# Shaping a minibinder against Rickettsia RP434

The target sequence comes from RP434, an uncharacterized protein of Rickettsia prowazekii: MSPQIIELLIFAIIAFYIINKLITTLGSTSEEEQIKNKSYFGEPVIKDVTYSTVKDHKKVERNVSRTQDIKVFKDIIVENNINAVVDGIEQIHKRLYSFDPVKFINNAKTAFQMIIEAAYKKDVKELSELIDKRYLEEFEKIIPSYGDFFDSSALSAKYSEIYMFGNNIFIKLLFQGKNVVDKIEDLQEEWTFTRNANTKEVDWFLSNIERV

The starting minibinder has 76 residues: SIEELMQEILRALSEGLQKAFELVQEREERGEMSEDEQREYREQLAIAAELLVAMALKTGNDKMARRVEPGARQTL

A model of the two together, with the target as the first chain:
Amino acid sequence: MSPQIIELLIFAIIAFYIINKLITTLGSTSEEEQIKNKSYFGEPVIKDVTYSTVKDHKKVERNVSRTQDIKVFKDIIVENNINAVVDGIEQIHKRLYSFDPVKFINNAKTAFQMIIEAAYKKDVKELSELIDKRYLEEFEKIIPSYGDFFDSSALSAKYSEIYMFGNNIFIKLLFQGKNVVDKIEDLQEEWTFTRNANTKEVDWFLSNIERV
Amino acid sequence: SIEELMQEILRALSEGLQKAFELVQEREERGEMSEDEQREYREQLAIAAELLVAMALKTGNDKMARRVEPGARQTL
């Protein structure tokens, strides 16, 4: 069994232990509260009612709204993952009510430009403000690869994957850039942005880059 | 496959972590935790989250290192 698989199993066991300990400790010490919450609501629908009160006419057109929501997102989501990404966006809305998937794409394109420019200028301070601390060392290894190429007008971004680990939200975007001049390879990379959902800070940080 | 199994494990742990976070958050909103308890539970949540992130990146990085390594070091 490879050392990497063993390491992953160890991480999984530790994470499971911590998570299970937290759930049992918080759940068992609040038996009266647990019973009270369970008895009166069964399955909590209060969050649903709160959202419906804000946009009630949107629910009346629920079939049309969901079709139009999927259609609106179709162009900004990688084709094979539309349903999974839509579900991920809904999960984000539970934590960040004002999250706008279209606005995020546009902001991510701007962040892409800022990171590339900071890398070209070797502006380590700006990079540390835009890149997750856990990834900064790895990013510094690939900085030489991003030289002078900077054609933001040809840059497109689509959602590839959205996932959450506890308080942390991860949004993976496929960036594609055409370089129609000469044989320079087209840009095709997946950038992962992360944010802690519990902070009041709205900033997203680059946490990974993958070339597709 | 092993890849599918690892992804299912990550999904299950992520759901569990989200549940644990919600329990902690609920108690914090009610004021039922001391500052020491809040710090301890938030630290434990952070440790678990760091482990899951490390697992996701390591699993993704291994597969993507085979596909990305030549491109990630693209020369000027």

The target surface in question includes a largely hydrophobic helix, running roughly from Ile5 to Thr29, and strands bearing Phe165 and Phe170, joined by a turn at Gly166 and Asn167. All structures and outcomes here are computed, not measured. Each variant is made from, and compared with, the best design so far, called the template.

## The binder's helices

Does L23Y+L76S increase binding, decrease it or leave it unchanged? Predicted binding is unchanged. The starting design has no reliable placement on the target, and an aromatic ring in helix 1 with a polar final residue doesn't supply one.

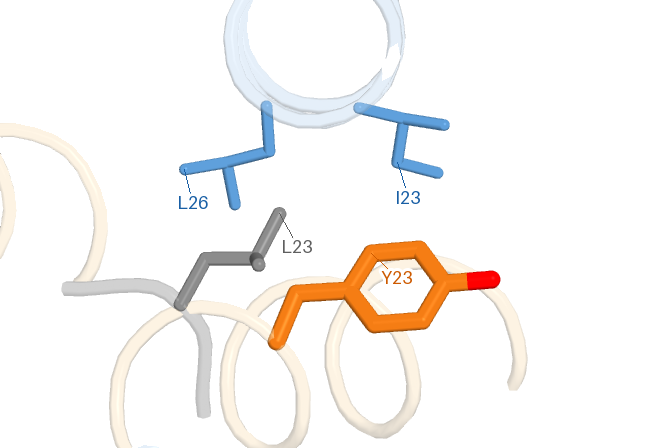
L23Y, with the old side chain in gray, the new one in orange, and target Ile23 and Leu26 in blue. Here and below, any dashes link polar atoms that lie close in one sampled model; a bond that most other predictions lack is treated as absent in the text.

What's the likely effect of L17T+R27N? No real change is predicted. Helix 1 trades a leucine and an arginine for smaller, neutral polar residues, and its placement stays uncertain.

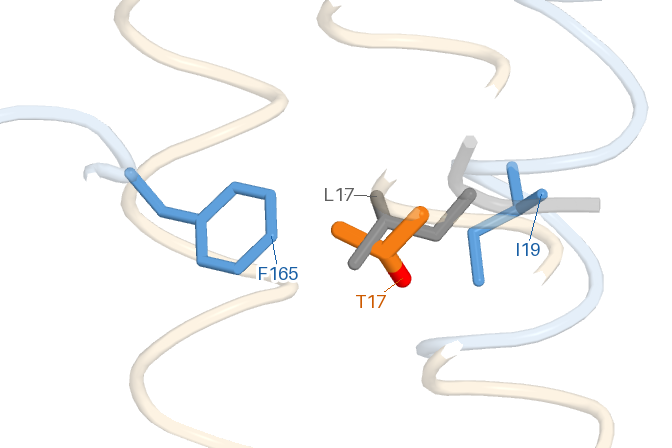
L17T with target Ile19 and Phe165, the old binder laid onto the new pose.

Were the binder to carry K58R, how would it fare? It is expected to do as poorly as the template. This replacement preserves a positive charge in helix 2, and there is still no dependable interface to interpret.

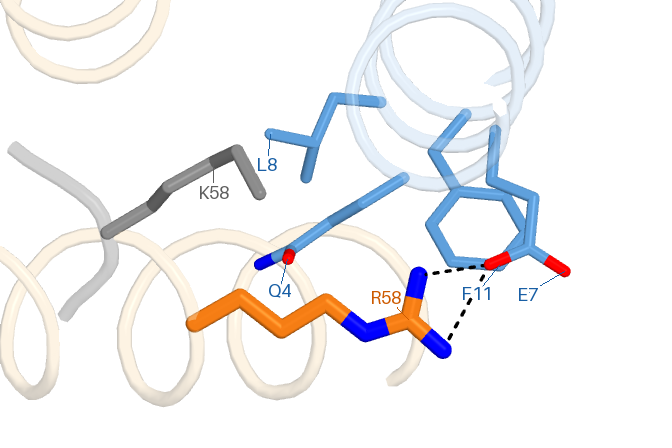
K58R with target Gln4, Glu7, Leu8 and Phe11.

How does L17I+V53Q+Q74N affect recognition of the target? Modelled recognition looks just as poor. Rebranching one side chain, making another polar and shortening a third leaves the pose unresolved, so the starting design remains the template.

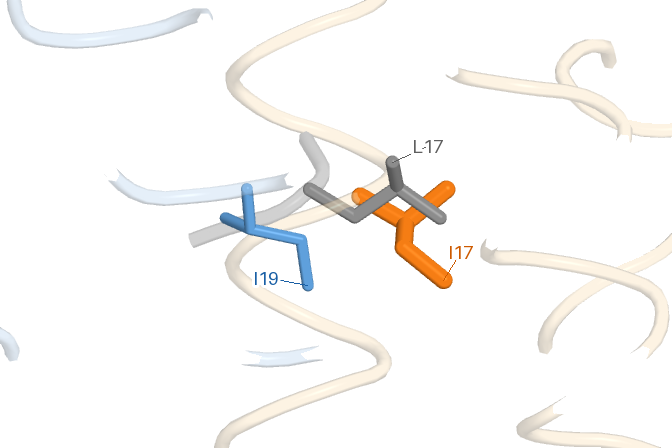
L17I with target Ile19, the old binder overlaid on the new pose.

## Around the target's strands and turn

Does binding rise, fall or hold steady with R42S+A49N+A56M? Predicted binding rises sharply, and this variant becomes the template. A defined interface now appears. Binder Asn49 rests against target Asn167 and hydrogen-bonds to its backbone and to Asn168, while binder Met56 lies against target Phe165 and Phe170. Binder Ser42 makes no lasting contact.

The chemistry is plausible: an amide offers hydrogen bonds that alanine's side chain cannot, and flexible methionine can reach and fit around aromatic rings. The replacements arrive together, though, so none earns individual credit.

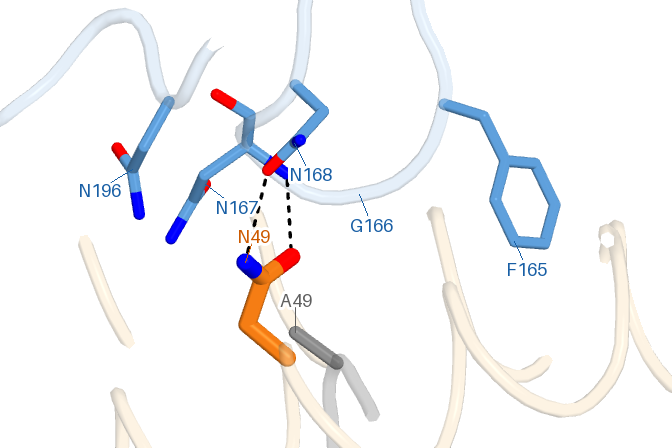
A49N with target Phe165, Gly166, Asn167, Asn168 and Asn196.

What should we expect from S14M+N61K+M64W? A loss in binding is predicted. Binder Met14 keeps serine's contact with target Phe165 but loses its hydrogen bond to the Gly166 backbone. In the binder's loop, Lys61 turns a contact with target Glu138 into a salt bridge, and position 64 moves from target Ile209 to Phe165. The pose shifts, perhaps because bulkier side chains crowd Phe165.

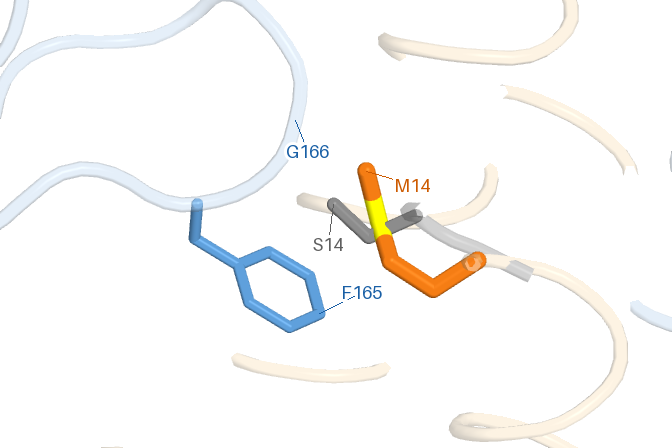
S14M with target Phe165 and Gly166.

How would a binder carrying S14A+K19E+D62T compare with the template? It is predicted to fare far worse. Binder Ala14 still touches target Phe165 but lacks the hydroxyl to bond with Gly166. Binder Glu19 stays against target Ile23 and adds a hydrogen bond to Tyr40, while position 62 exchanges a hydrogen bond to target Gln4 for contact with Tyr163. The shifted pose also brings binder Glu15 near target Glu43, so repulsion may contribute.

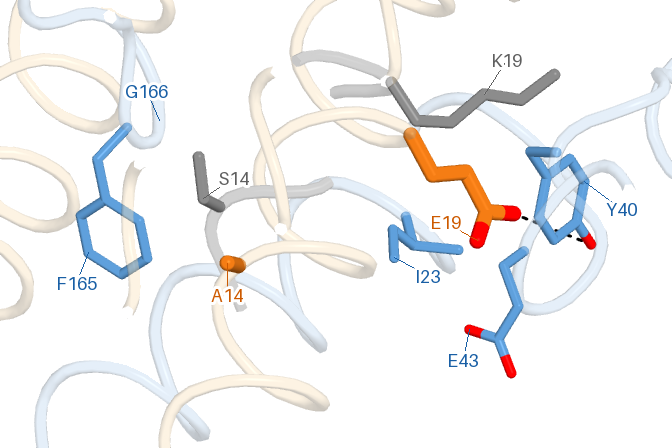
K19E and S14A with target Ile23, Tyr40, Glu43, Phe165 and Gly166.

## The binder's tail and the helical contacts

What does T75S do to recognition? Computed recognition looks essentially the same, and the template stays. Binder Ser75 hydrogen-bonds to target Arg211, where threonine had no stable partner. Elsewhere, contacts come and go, with binder Lys19 leaving target Ile23 for Glu31. An extra hydrogen bond need not bring a net gain.

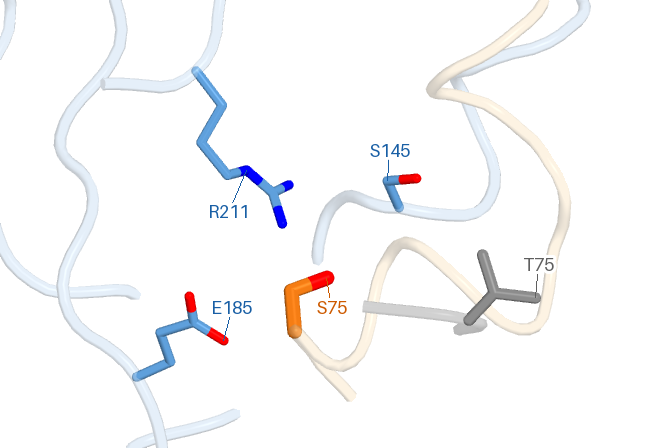
T75S with target Ser145, Glu185 and Arg211, the old binder laid onto the new pose.

Is binding stronger, weaker or unchanged with L52V+R73Q? It is predicted to be about unchanged, so neither replacement is kept. Binder position 52 moves from target Ala15 to Phe165, and position 73 gives up only glancing contacts with target Ser145 and Arg211. The shifted pose also loses the bond from binder Ser14 to target Gly166, suggesting that this bond is not indispensable.

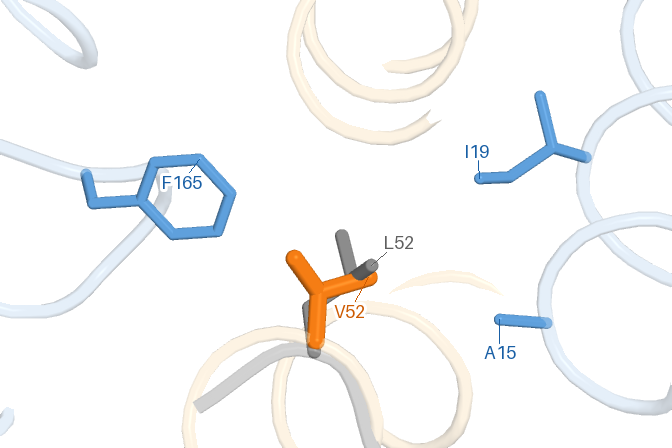
L52V with target Ala15, Ile19 and Phe165.

What is K19R+M56F+K58I likely to do? A large loss in binding is predicted, with no trustworthy pose left. In the template, binder Lys19 touches target Ile23, Met56 meets target Phe165 and Phe170, and Lys58 lies against target Leu8 while forming a salt bridge with Glu7. Isoleucine cannot make that bridge, and a rigid ring may fit poorly where methionine bends, but this variant cannot separate the causes.

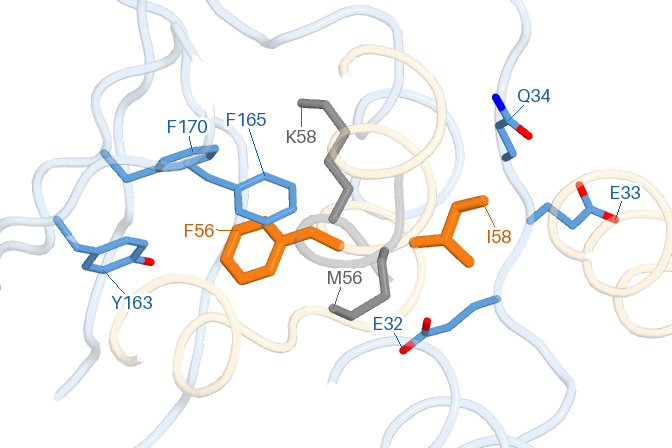
K58I and M56F with target Glu32, Glu33, Gln34, Tyr163, Phe165 and Phe170, the old binder overlaid on the new pose.

Were the binder given K19E+Y41R, how would it do? It is expected to do worse than the template. Binder position 19 keeps its contact with target Ile23, but where Tyr41 sits against target Leu22 and Leu26, arginine only grazes them and Thr25, and the pose shifts. A charged side chain probably covers these leucines less well than a ring, although the charge reversal at 19 may also matter.

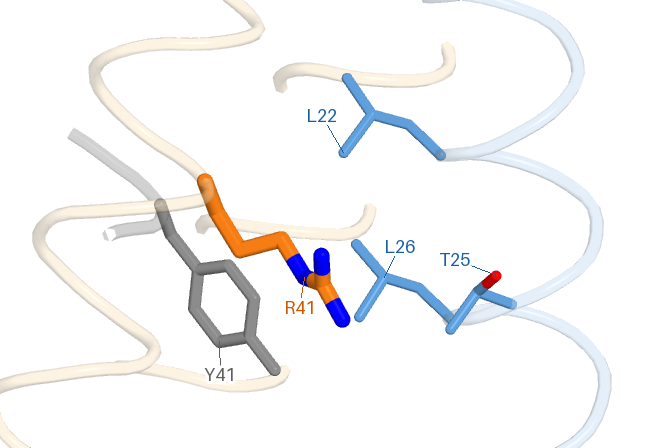
Y41R with target Leu22, Thr25 and Leu26.

## The binder's loop and second helix

How does recognition respond to M64I? Predicted recognition improves slightly, and the replacement joins the template. Methionine touched target Ile209, whereas binder Ile64 meets Phe165 in a shifted pose that also brings binder Thr59 against target Leu8. Tryptophan reached Phe165 too, in a poorer variant, so compact shape may matter more than the contact itself.

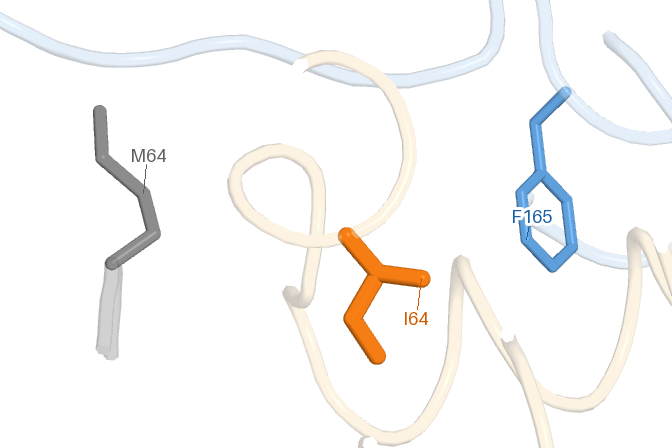
M64I with target Phe165, the old binder laid onto the new pose.

Does N49A+E50K raise binding, lower it or leave it alone? Predicted binding falls steeply, and the binder no longer has a reliable placement. Alanine removes the amide that bonded to target Asn167 and Asn168. Binder Glu50 had a salt bridge with target Lys133 and a backbone hydrogen bond to Arg134, so lysine would put like charges together. Either replacement, or both, could explain the loss.

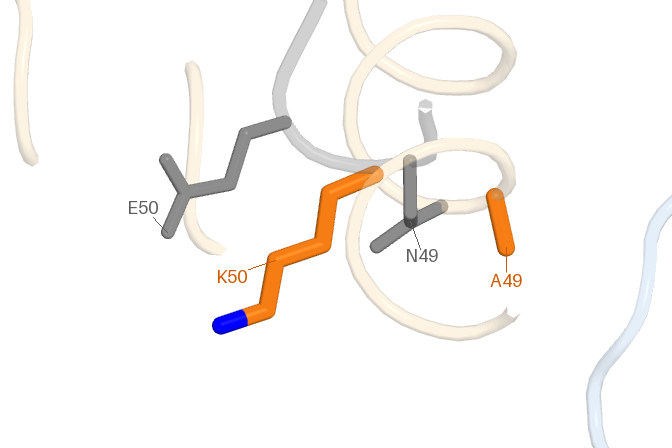
N49A and E50K, the old binder overlaid on the new pose, with no target residue close enough to draw.

What's the likely effect of E22A+Q44L? A slight gain in binding is predicted, and both replacements are kept. Binder position 22 has no lasting target contact before or after. Binder Leu44 retains glutamine's contact with target Leu22 and adds Ile18 as the pose shifts. Leucine plausibly suits this oily surface better, though its effect is not isolated.

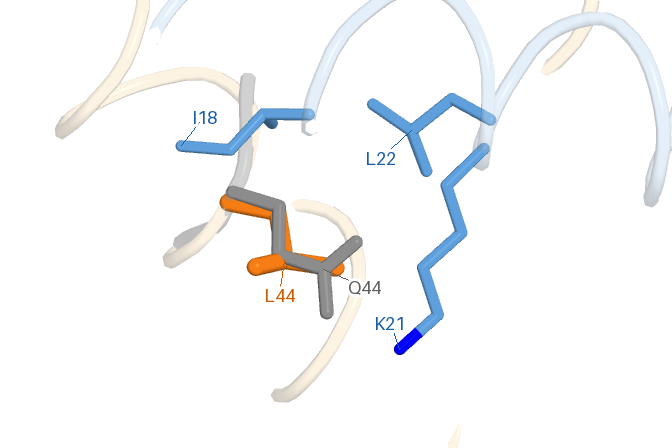
Q44L with target Ile18, Lys21 and Leu22.

## The whole interface

The best design carries E22A+R42S+Q44L+A49N+A56M+M64I: SIEELMQEILRALSEGLQKAFALVQEREERGEMSEDEQREYSELLAIANELLVAMMLKTGNDKIARRVEPGARQTL

It is predicted to bind far better than the starting design, with moderate confidence in the modelled interface.

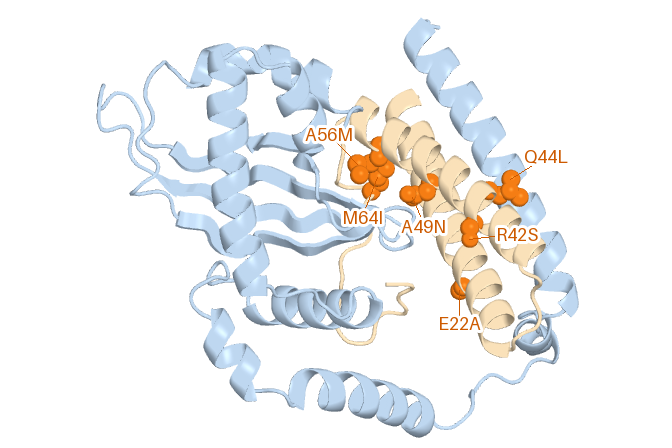
The final complex, with the target in pale blue, the binder in pale orange and side chains that differ from the start as orange spheres.

The predictions favor broad hydrophobic coverage of the target's helix. Binder Met6, Leu13, Leu17 and Leu23 provide it from helix 1, and Tyr41, Leu44, Leu51, Leu52 and Met55 from helix 2, together spanning target Leu8 to Leu26.

At the target's turn, they favor neutral hydrogen-bonding side chains: binder Asn49 for Asn167 and Asn168 and, less decisively, binder Ser14 for Gly166. They also favor flexible, hydrophobic Met56 against target Phe165 and Phe170, and acidic Glu50 near target Lys133 and Arg134. Isoleucine is slightly preferred at binder position 64, although its Phe165 contact does not persist in the final model.

The predictions argue against positive charge at binder positions 41 and 50, glutamate at 19, alanine at 49, added bulk around target Phe165, and isoleucine in place of binder Lys58. These cautions all come from combined replacements, so each remains an inference.